Interviewer: The target is a DUF2513 domain-containing protein from Microcystis aeruginosa: MRRNIDLIRLILLDLEKEIEVDLSSYSDNEVNYHKALLIEAGLLDGNVHYPSTHKTDIPDLVIINRITWEGHEFLDKARSDTVWNKAKSLVKEKGLSLSMDIVKISLGEAVKILFHSFV

The starting nanobody, numbered sequentially along its chain, is: QVQLQESGGGLVQPGGSLRLSCSASGSDLIIYGGGWYRQALGKQRELVANIQKNGSTYYIDSVKGRFTISRDNAKNMVYLQMNSLKPEDTAVYFCNANAYILSGGGPLGNYWGQGTQVTVSS

Here is the predicted structure of the unmutated complex.
Amino acid sequence: MRRNIDLIRLILLDLEKEIEVDLSSYSDNEVNYHKALLIEAGLLDGNVHYPSTHKTDIPDLVIINRITWEGHEFLDKARSDTVWNKAKSLVKEKGLSLSMDIVKISLGEAVKILFHSFV
Amino acid sequence: QVQLQESGGGLVQPGGSLRLSCSASGSDLIIYGGGWYRQALGKQRELVANIQKNGSTYYIDSVKGRFTISRDNAKNMVYLQMNSLKPEDTAVYFCNANAYILSGGGPLGNYWGQGTQVTVSS
């Protein structure tokens, strides 16, 4: 399954309950896969369950306990549409592969670029 | 301290039914998703069933077709209907939920109830 960075952000926003987020256009498999990625990346704390009947990287259940410290730090940058859209633009302009490390770097760069307008 | 409240446990004969309820009523918790775990004497706690925000359900194989998890968003309740009960279902049943504290503006948390005993014996 391909990683969808917008879905990663939407899952975190939904769990934070800051804005209303509609995930109904995403399948349970997509949501569970991305929740498991967020746990693997250390942004969520939770439990991942996989089917016992076959090997797969798609969970059949993910239980979220909380958003971690790193998850909140990610959201502090990613919550802003301005910052988020700038970060995505930087990834696209440089032709970079989407990974959590690249997304984190791009968020940091977007914040630096935007905050220079205040100096 | 915020806790969930279970009810509906008891003693029942094999083949009988019970309905467990899990409530956050009387607290500021708003249940986002919930589940039931059970712990038999001398055993580790195991997941039994889960219901997600969107209504999707999950069951372990040993209860599939006999147990039904449901929720009532208006009442802020989660239920477990247990039919065709067997002696091996005897355990303390715990409600677990992801929830928010509405009035405090607190983040998503994971909360447990105190547990309710279910005993299936002739």

Designer: All structures and binding effects here are computed predictions, not measurements.

Interviewer: What does N98D do in the binder's CDR3?

Designer: It ranks far worse than the starting design. The binder's Asn98 hydrogen-bonds to the backbone of Ile64, on a target strand, whereas with Asp98 the complex has no reliable predicted arrangement. Aspartate is about the same size, but it is charged and cannot donate a hydrogen bond, so the site may need a neutral amide.

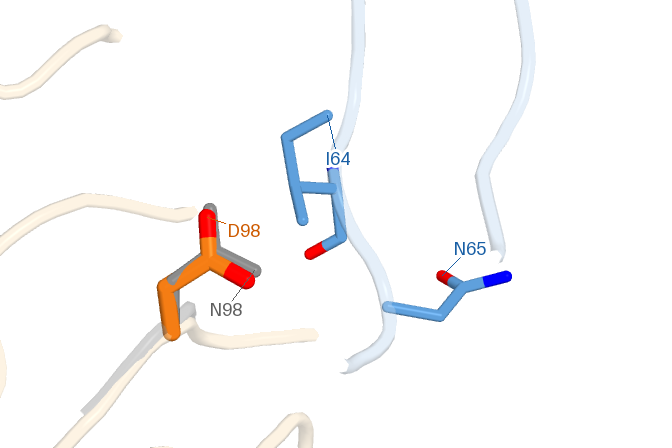
N98D beside target Ile64 and Asn65, with the old side chain in gray, the new one in orange and target residues in blue. The close-ups each come from a single predicted structure, whose polar contacts are dashed; a bond that most other predictions lack is treated as absent in the text.

Interviewer: And N98M, at the same position?

Designer: The modelled interaction gets weaker. Met98 rests against target Leu15 and Ile64 but gives up the hydrogen bond to the strand. The binder's Tyr100 also loses its bond to the Leu15 backbone, although its Asn110 gains one to target Asn65. Hydrophobic contact apparently cannot replace the polar fit of asparagine, and the starting design remains the parent.

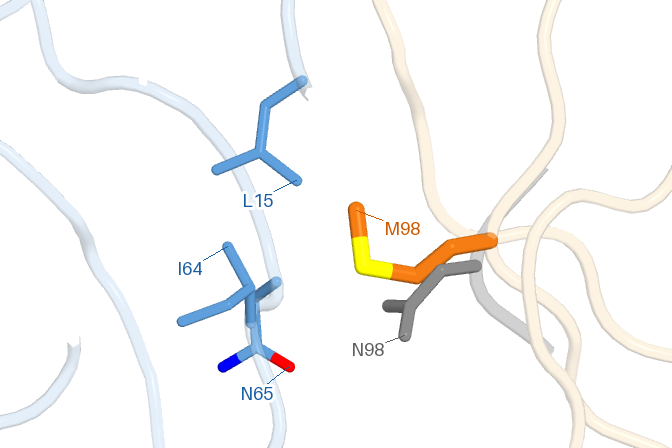
N98M with target Leu15, Ile64 and Asn65.

Interviewer: How about G109D, further along CDR3?

Designer: The modelled interface improves. The binder's Gly109 only grazes target Asn65, while Asp109 forms a salt bridge with target Arg66. A position with no side chain now offers a negative charge to a positive neighbor, which probably explains the gain. This design becomes the parent.

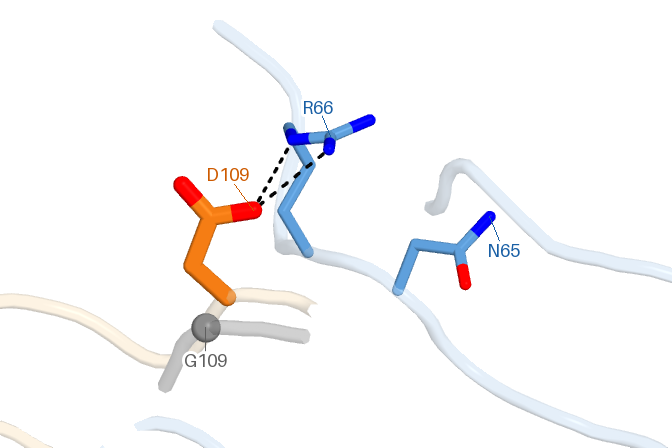
G109D with target Asn65 and Arg66.

Interviewer: What happens with N54Y+Y100F?

Designer: The pair is computed to be highly unfavorable. In the parent, Asn54 in CDR2 hydrogen-bonds to Asp28 on a target helix, and Tyr100 in CDR3 bonds to the target's Leu15 backbone while lying against Leu15 and Lys17. The variant cannot be placed on the target with confidence. Tyrosine may be too bulky at 54, or phenylalanine may miss the hydroxyl at 100, but the two effects cannot be separated.

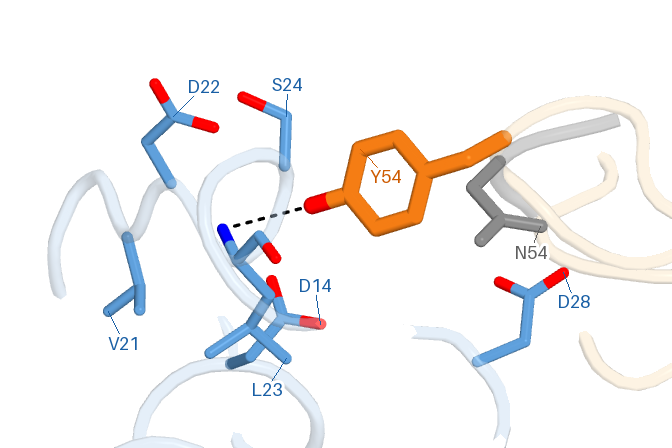
The N54Y mutation with target Asp14, Val21, Asp22, Leu23, Ser24 and Asp28.

Interviewer: What about N110S in CDR3?

Designer: It ranks better and is carried forward alongside G109D. The smaller serine stays against target Asn65 but drops the hydrogen bond that asparagine makes to it. Elsewhere, the binder's Tyr32 switches its hydrogen bond from target Asp14 to Lys35, and framework Leu47 meets target Ile63.

There are apparent costs too. The binder's Lys53 loses its salt bridge to target Asp14 and sits near the like charge of Lys17, and its Asn54 lets go of target Asp28. The binder may be settling differently, but these contacts do not clearly explain the gain.

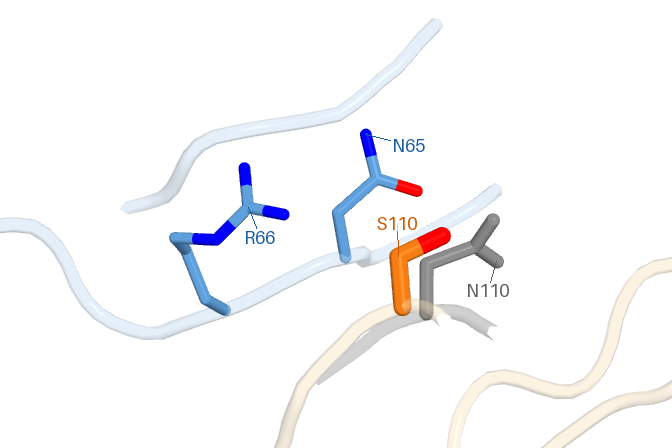
N110S with target Asn65 and Arg66.

Interviewer: How does Y32Q+D109Y compare with that parent?

Designer: The modelled interface deteriorates. Tyr32, in CDR1, lies against target Leu15 and hydrogen-bonds to Lys35, while Gln32 makes no consistent contact. Tyr109 merely brushes target Asn65, and the salt bridge to Arg66 is gone. New contacts from binder Tyr58 to target His49 and from binder Leu108 to target Ile64 do not compensate. Either mutation could be responsible, so the parent keeps both residues.

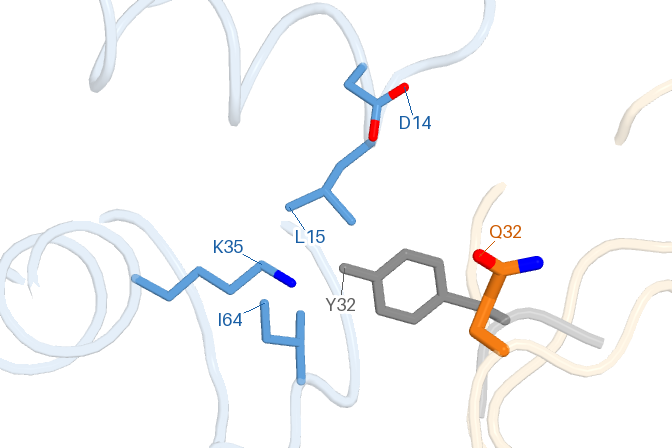
The Y32Q mutation with target Asp14, Leu15, Lys35 and Ile64.

Interviewer: What is the effect of Y100R?

Designer: This design ranks worse. Tyrosine covers target Leu15 and Lys17 and bonds to the Leu15 backbone. Arginine instead bonds to the backbone of Glu16 and Lys17 and extends along them to Glu18. The binder's Tyr32 also trades target Lys35 for the Asp14 backbone. Arginine finds plenty to touch, but it leaves Leu15, which suggests that a ring over this partly hydrophobic patch suits it better than a flexible, charged chain.

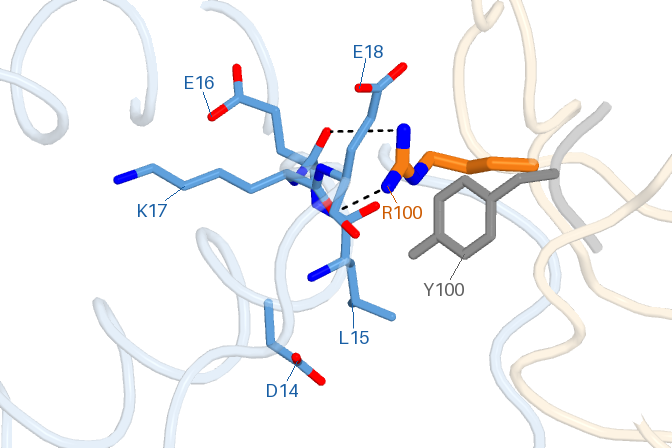
Y100R with target Asp14, Leu15, Glu16, Lys17 and Glu18.

Interviewer: And Y32D+Y58K, across CDR1 and CDR2?

Designer: Together they are computed to be unfavorable. Asp32 forms a salt bridge with target Lys17, replacing tyrosine's contacts with Leu15 and Lys35. Lys58 stays against target Asp60 and Leu61, as tyrosine does, and adds a salt bridge to Asp60. Meanwhile, the binder's Asn98 loses its hydrogen bonds to the target's Ile64 backbone and Asn65, and its Tyr100 loses the bond to Leu15. The new charge pairs seem to come at the expense of CDR3's fit, though neither mutation can be singled out.

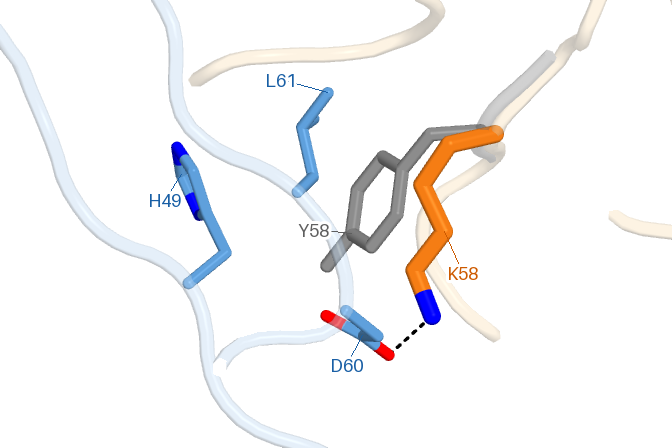
The Y58K mutation with target His49, Asp60 and Leu61.

Interviewer: What does Y58V do by itself?

Designer: It makes the modelled interaction weaker. The binder's Tyr58 spans Asp60 and Leu61 on a target strand, whereas valine reaches only Leu61. The shorter side chain probably covers too little of this surface, so tyrosine stays.

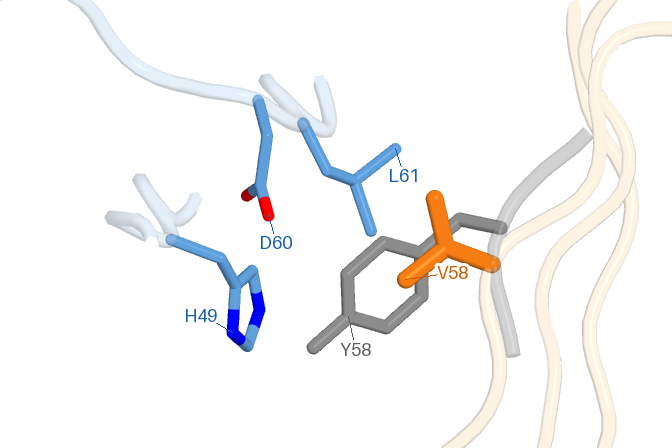
Y58V with target His49, Asp60 and Leu61.

Interviewer: How does S110T fare?

Designer: It ranks worse than the parent. Serine simply rests against target Asn65, while threonine hydrogen-bonds to both its backbone and its side chain. The binder's Tyr32 and Lys53 regain target Asp14, and its Asn54 regains Asp28. But binder Asn98 loses its bond to target Asn65, and binder Leu108 and Asp109 both lose target Arg66, salt bridge included. The extra methyl may shift CDR3 enough to disturb these neighbors. Asparagine and threonine both bond to Asn65 and both rank below serine, so small size may matter more here.

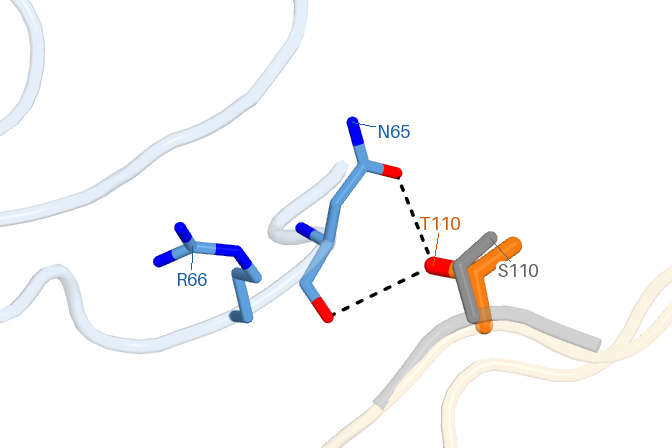
S110T with target Asn65 and Arg66.

Interviewer: What comes of G33S+Y100W?

Designer: The modelled interaction gets stronger, and both mutations join the parent. Position 33, in CDR1, has no lasting target contact as either glycine or serine. Trp100 keeps tyrosine's bond to the target's Leu15 backbone and its contact with Leu15 and Lys17. The binder's Ile30 now meets target Lys17, its Lys53 leaves that like charge to pair with Asp14, and its Asn54 bonds to Asp28 again. The broader indole ring may cover the patch better, or serine may shape CDR1. Neither is tested alone, so the credit belongs to the pair.

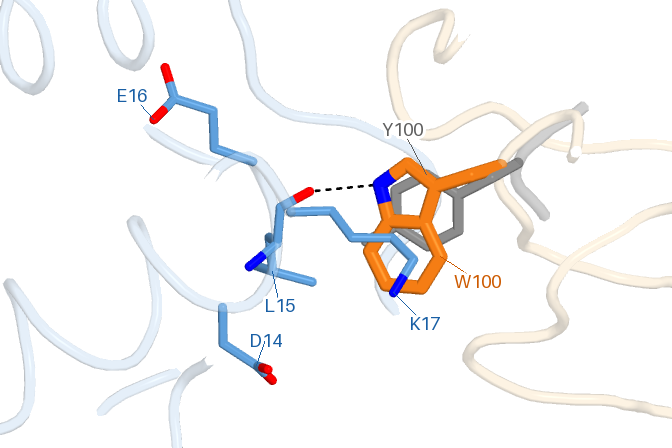
The Y100W mutation with target Asp14, Leu15, Glu16 and Lys17.

Interviewer: What about N98W on this parent?

Designer: It is computed to be very unfavorable. The binder's Asn98 sits against target Ile64 and hydrogen-bonds to its backbone and to Asn65. With tryptophan, no dependable pose emerges, perhaps because the ring does not fit. Taken with aspartate and methionine, this points to a site that prefers a compact, neutral, polar side chain.

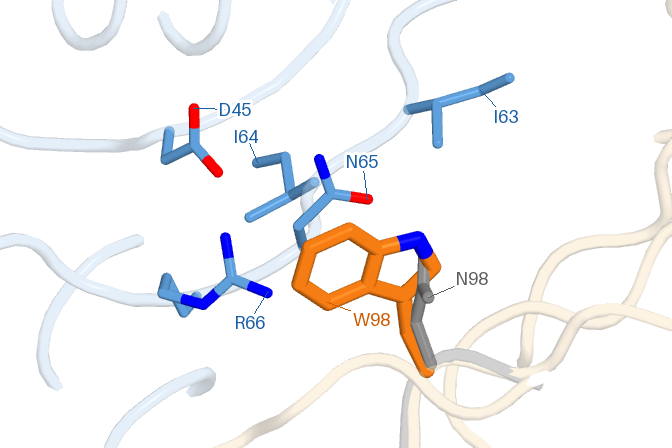
N98W laid onto the parent's pose, with target Asp45, Ile63, Ile64, Asn65 and Arg66.

Interviewer: And S56K in CDR2?

Designer: The ranking is essentially unchanged. Serine's hydrogen bond to target Asp28 becomes a salt bridge from lysine, while the binder's Asn54 loses its own bond to Asp28. This looks like an even exchange, and the parent keeps serine.

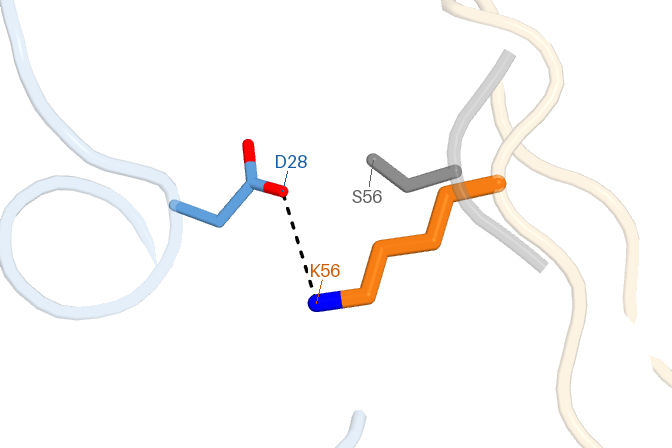
S56K with target Asp28.

Interviewer: What does W100E+D109H do?

Designer: The modelled interface deteriorates sharply. Glu100 only skims target Leu15, Glu16 and Lys17, without tryptophan's close fit or backbone hydrogen bond. His109 hardly reaches target Asn65 and makes no salt bridge to Arg66. The binder's Tyr32 also loses its bond to target Lys35, and its Lys53 is again near target Lys17. Removing both the ring and the charge pair plausibly explains the drop, though the share of each is unknown.

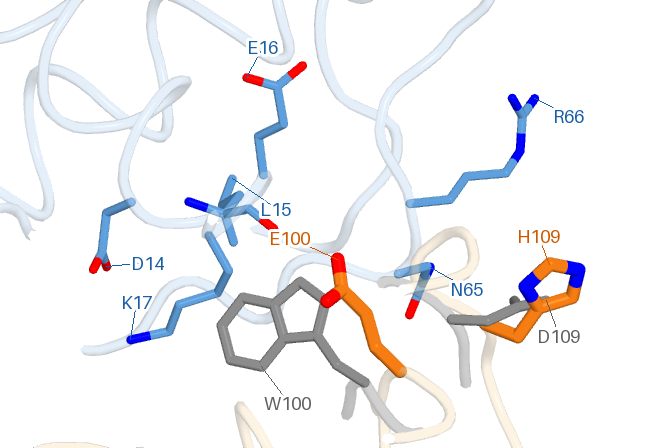
W100E+D109H with target Asp14, Leu15, Glu16, Lys17, Asn65 and Arg66.

Interviewer: How about K53H in CDR2?

Designer: It ranks about level with the parent, which stays as it is. Lysine's salt bridge to target Asp14 gives way to a faint contact between histidine and target Lys35. The binder's Asn54 and Ser56 both lose their bonds to target Asp28 as well. That so much can go with so little effect suggests these CDR2 polar contacts contribute little.

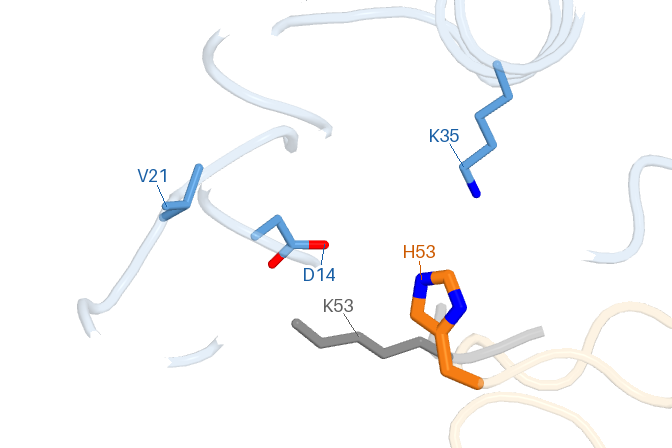
K53H with target Asp14, Val21 and Lys35.

Interviewer: And L108R in CDR3?

Designer: The modelled interaction gets much weaker. Leucine lies against target Asn65 and Arg66, whereas arginine moves over to Leu15. CDR1 suffers too: the binder's Ile30 loses target Lys17, and its Tyr32 loses Leu15 and Lys35. A new contact between binder Leu47 and target His49 does not make up for this. The long, positive side chain may be repelled by Arg66 and then unsettle the contacts around Leu15.

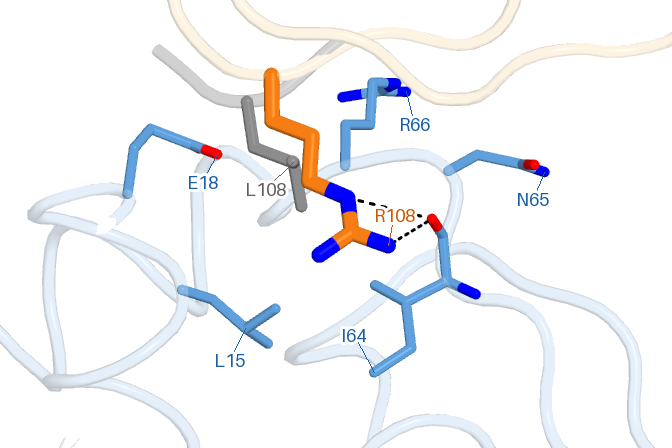
L108R with target Leu15, Glu18, Ile64, Asn65 and Arg66.

Interviewer: Which design is best overall?

Designer: The one carrying G33S+Y100W+G109D+N110S, which ranks far better than the start and has a confidently predicted interface. Its sequence is: QVQLQESGGGLVQPGGSLRLSCSASGSDLIIYSGGWYRQALGKQRELVANIQKNGSTYYIDSVKGRFTISRDNAKNMVYLQMNSLKPEDTAVYFCNANAWILSGGGPLDSYWGQGTQVTVSS

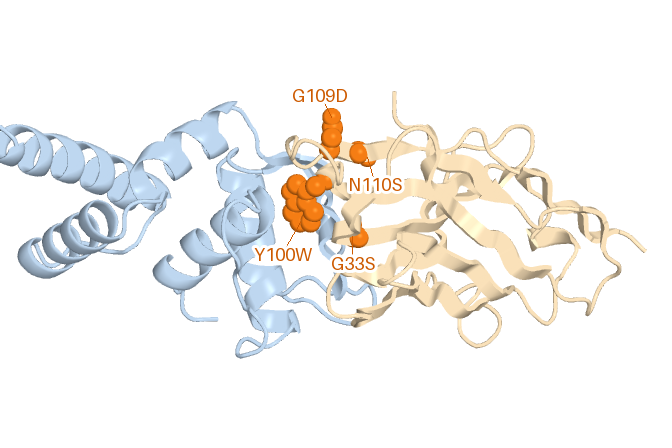
The whole final complex, with the target in pale blue, the binder in pale orange and the side chains that differ from the start as orange spheres.

Interviewer: What does this target want from a binder?

Designer: The predictions favor a CDR3 that engages both the target's Ile64 to Arg66 strand and its Leu15 and Lys17 patch. Along the strand, that means asparagine at binder position 98 for hydrogen bonding, leucine at 108 for packing, aspartate at 109 to pair with Arg66, and a small serine at 110. Over the patch, they favor a ring that can donate a hydrogen bond at 100, with tryptophan accompanied by Ser33 ranking best. The binder's Tyr58 is preferred against target Leu61, and its Tyr32 appears useful at Leu15 and Lys35, though it is only changed in paired mutations.

Binder positions 53 and 56 look more tolerant. The predictions argue against acidic or bulky residues at 98, charged ones at 100, arginine at 108 and a short side chain at 58. They also discourage adding a salt bridge or hydrogen bond at the cost of the contacts CDR3 already makes.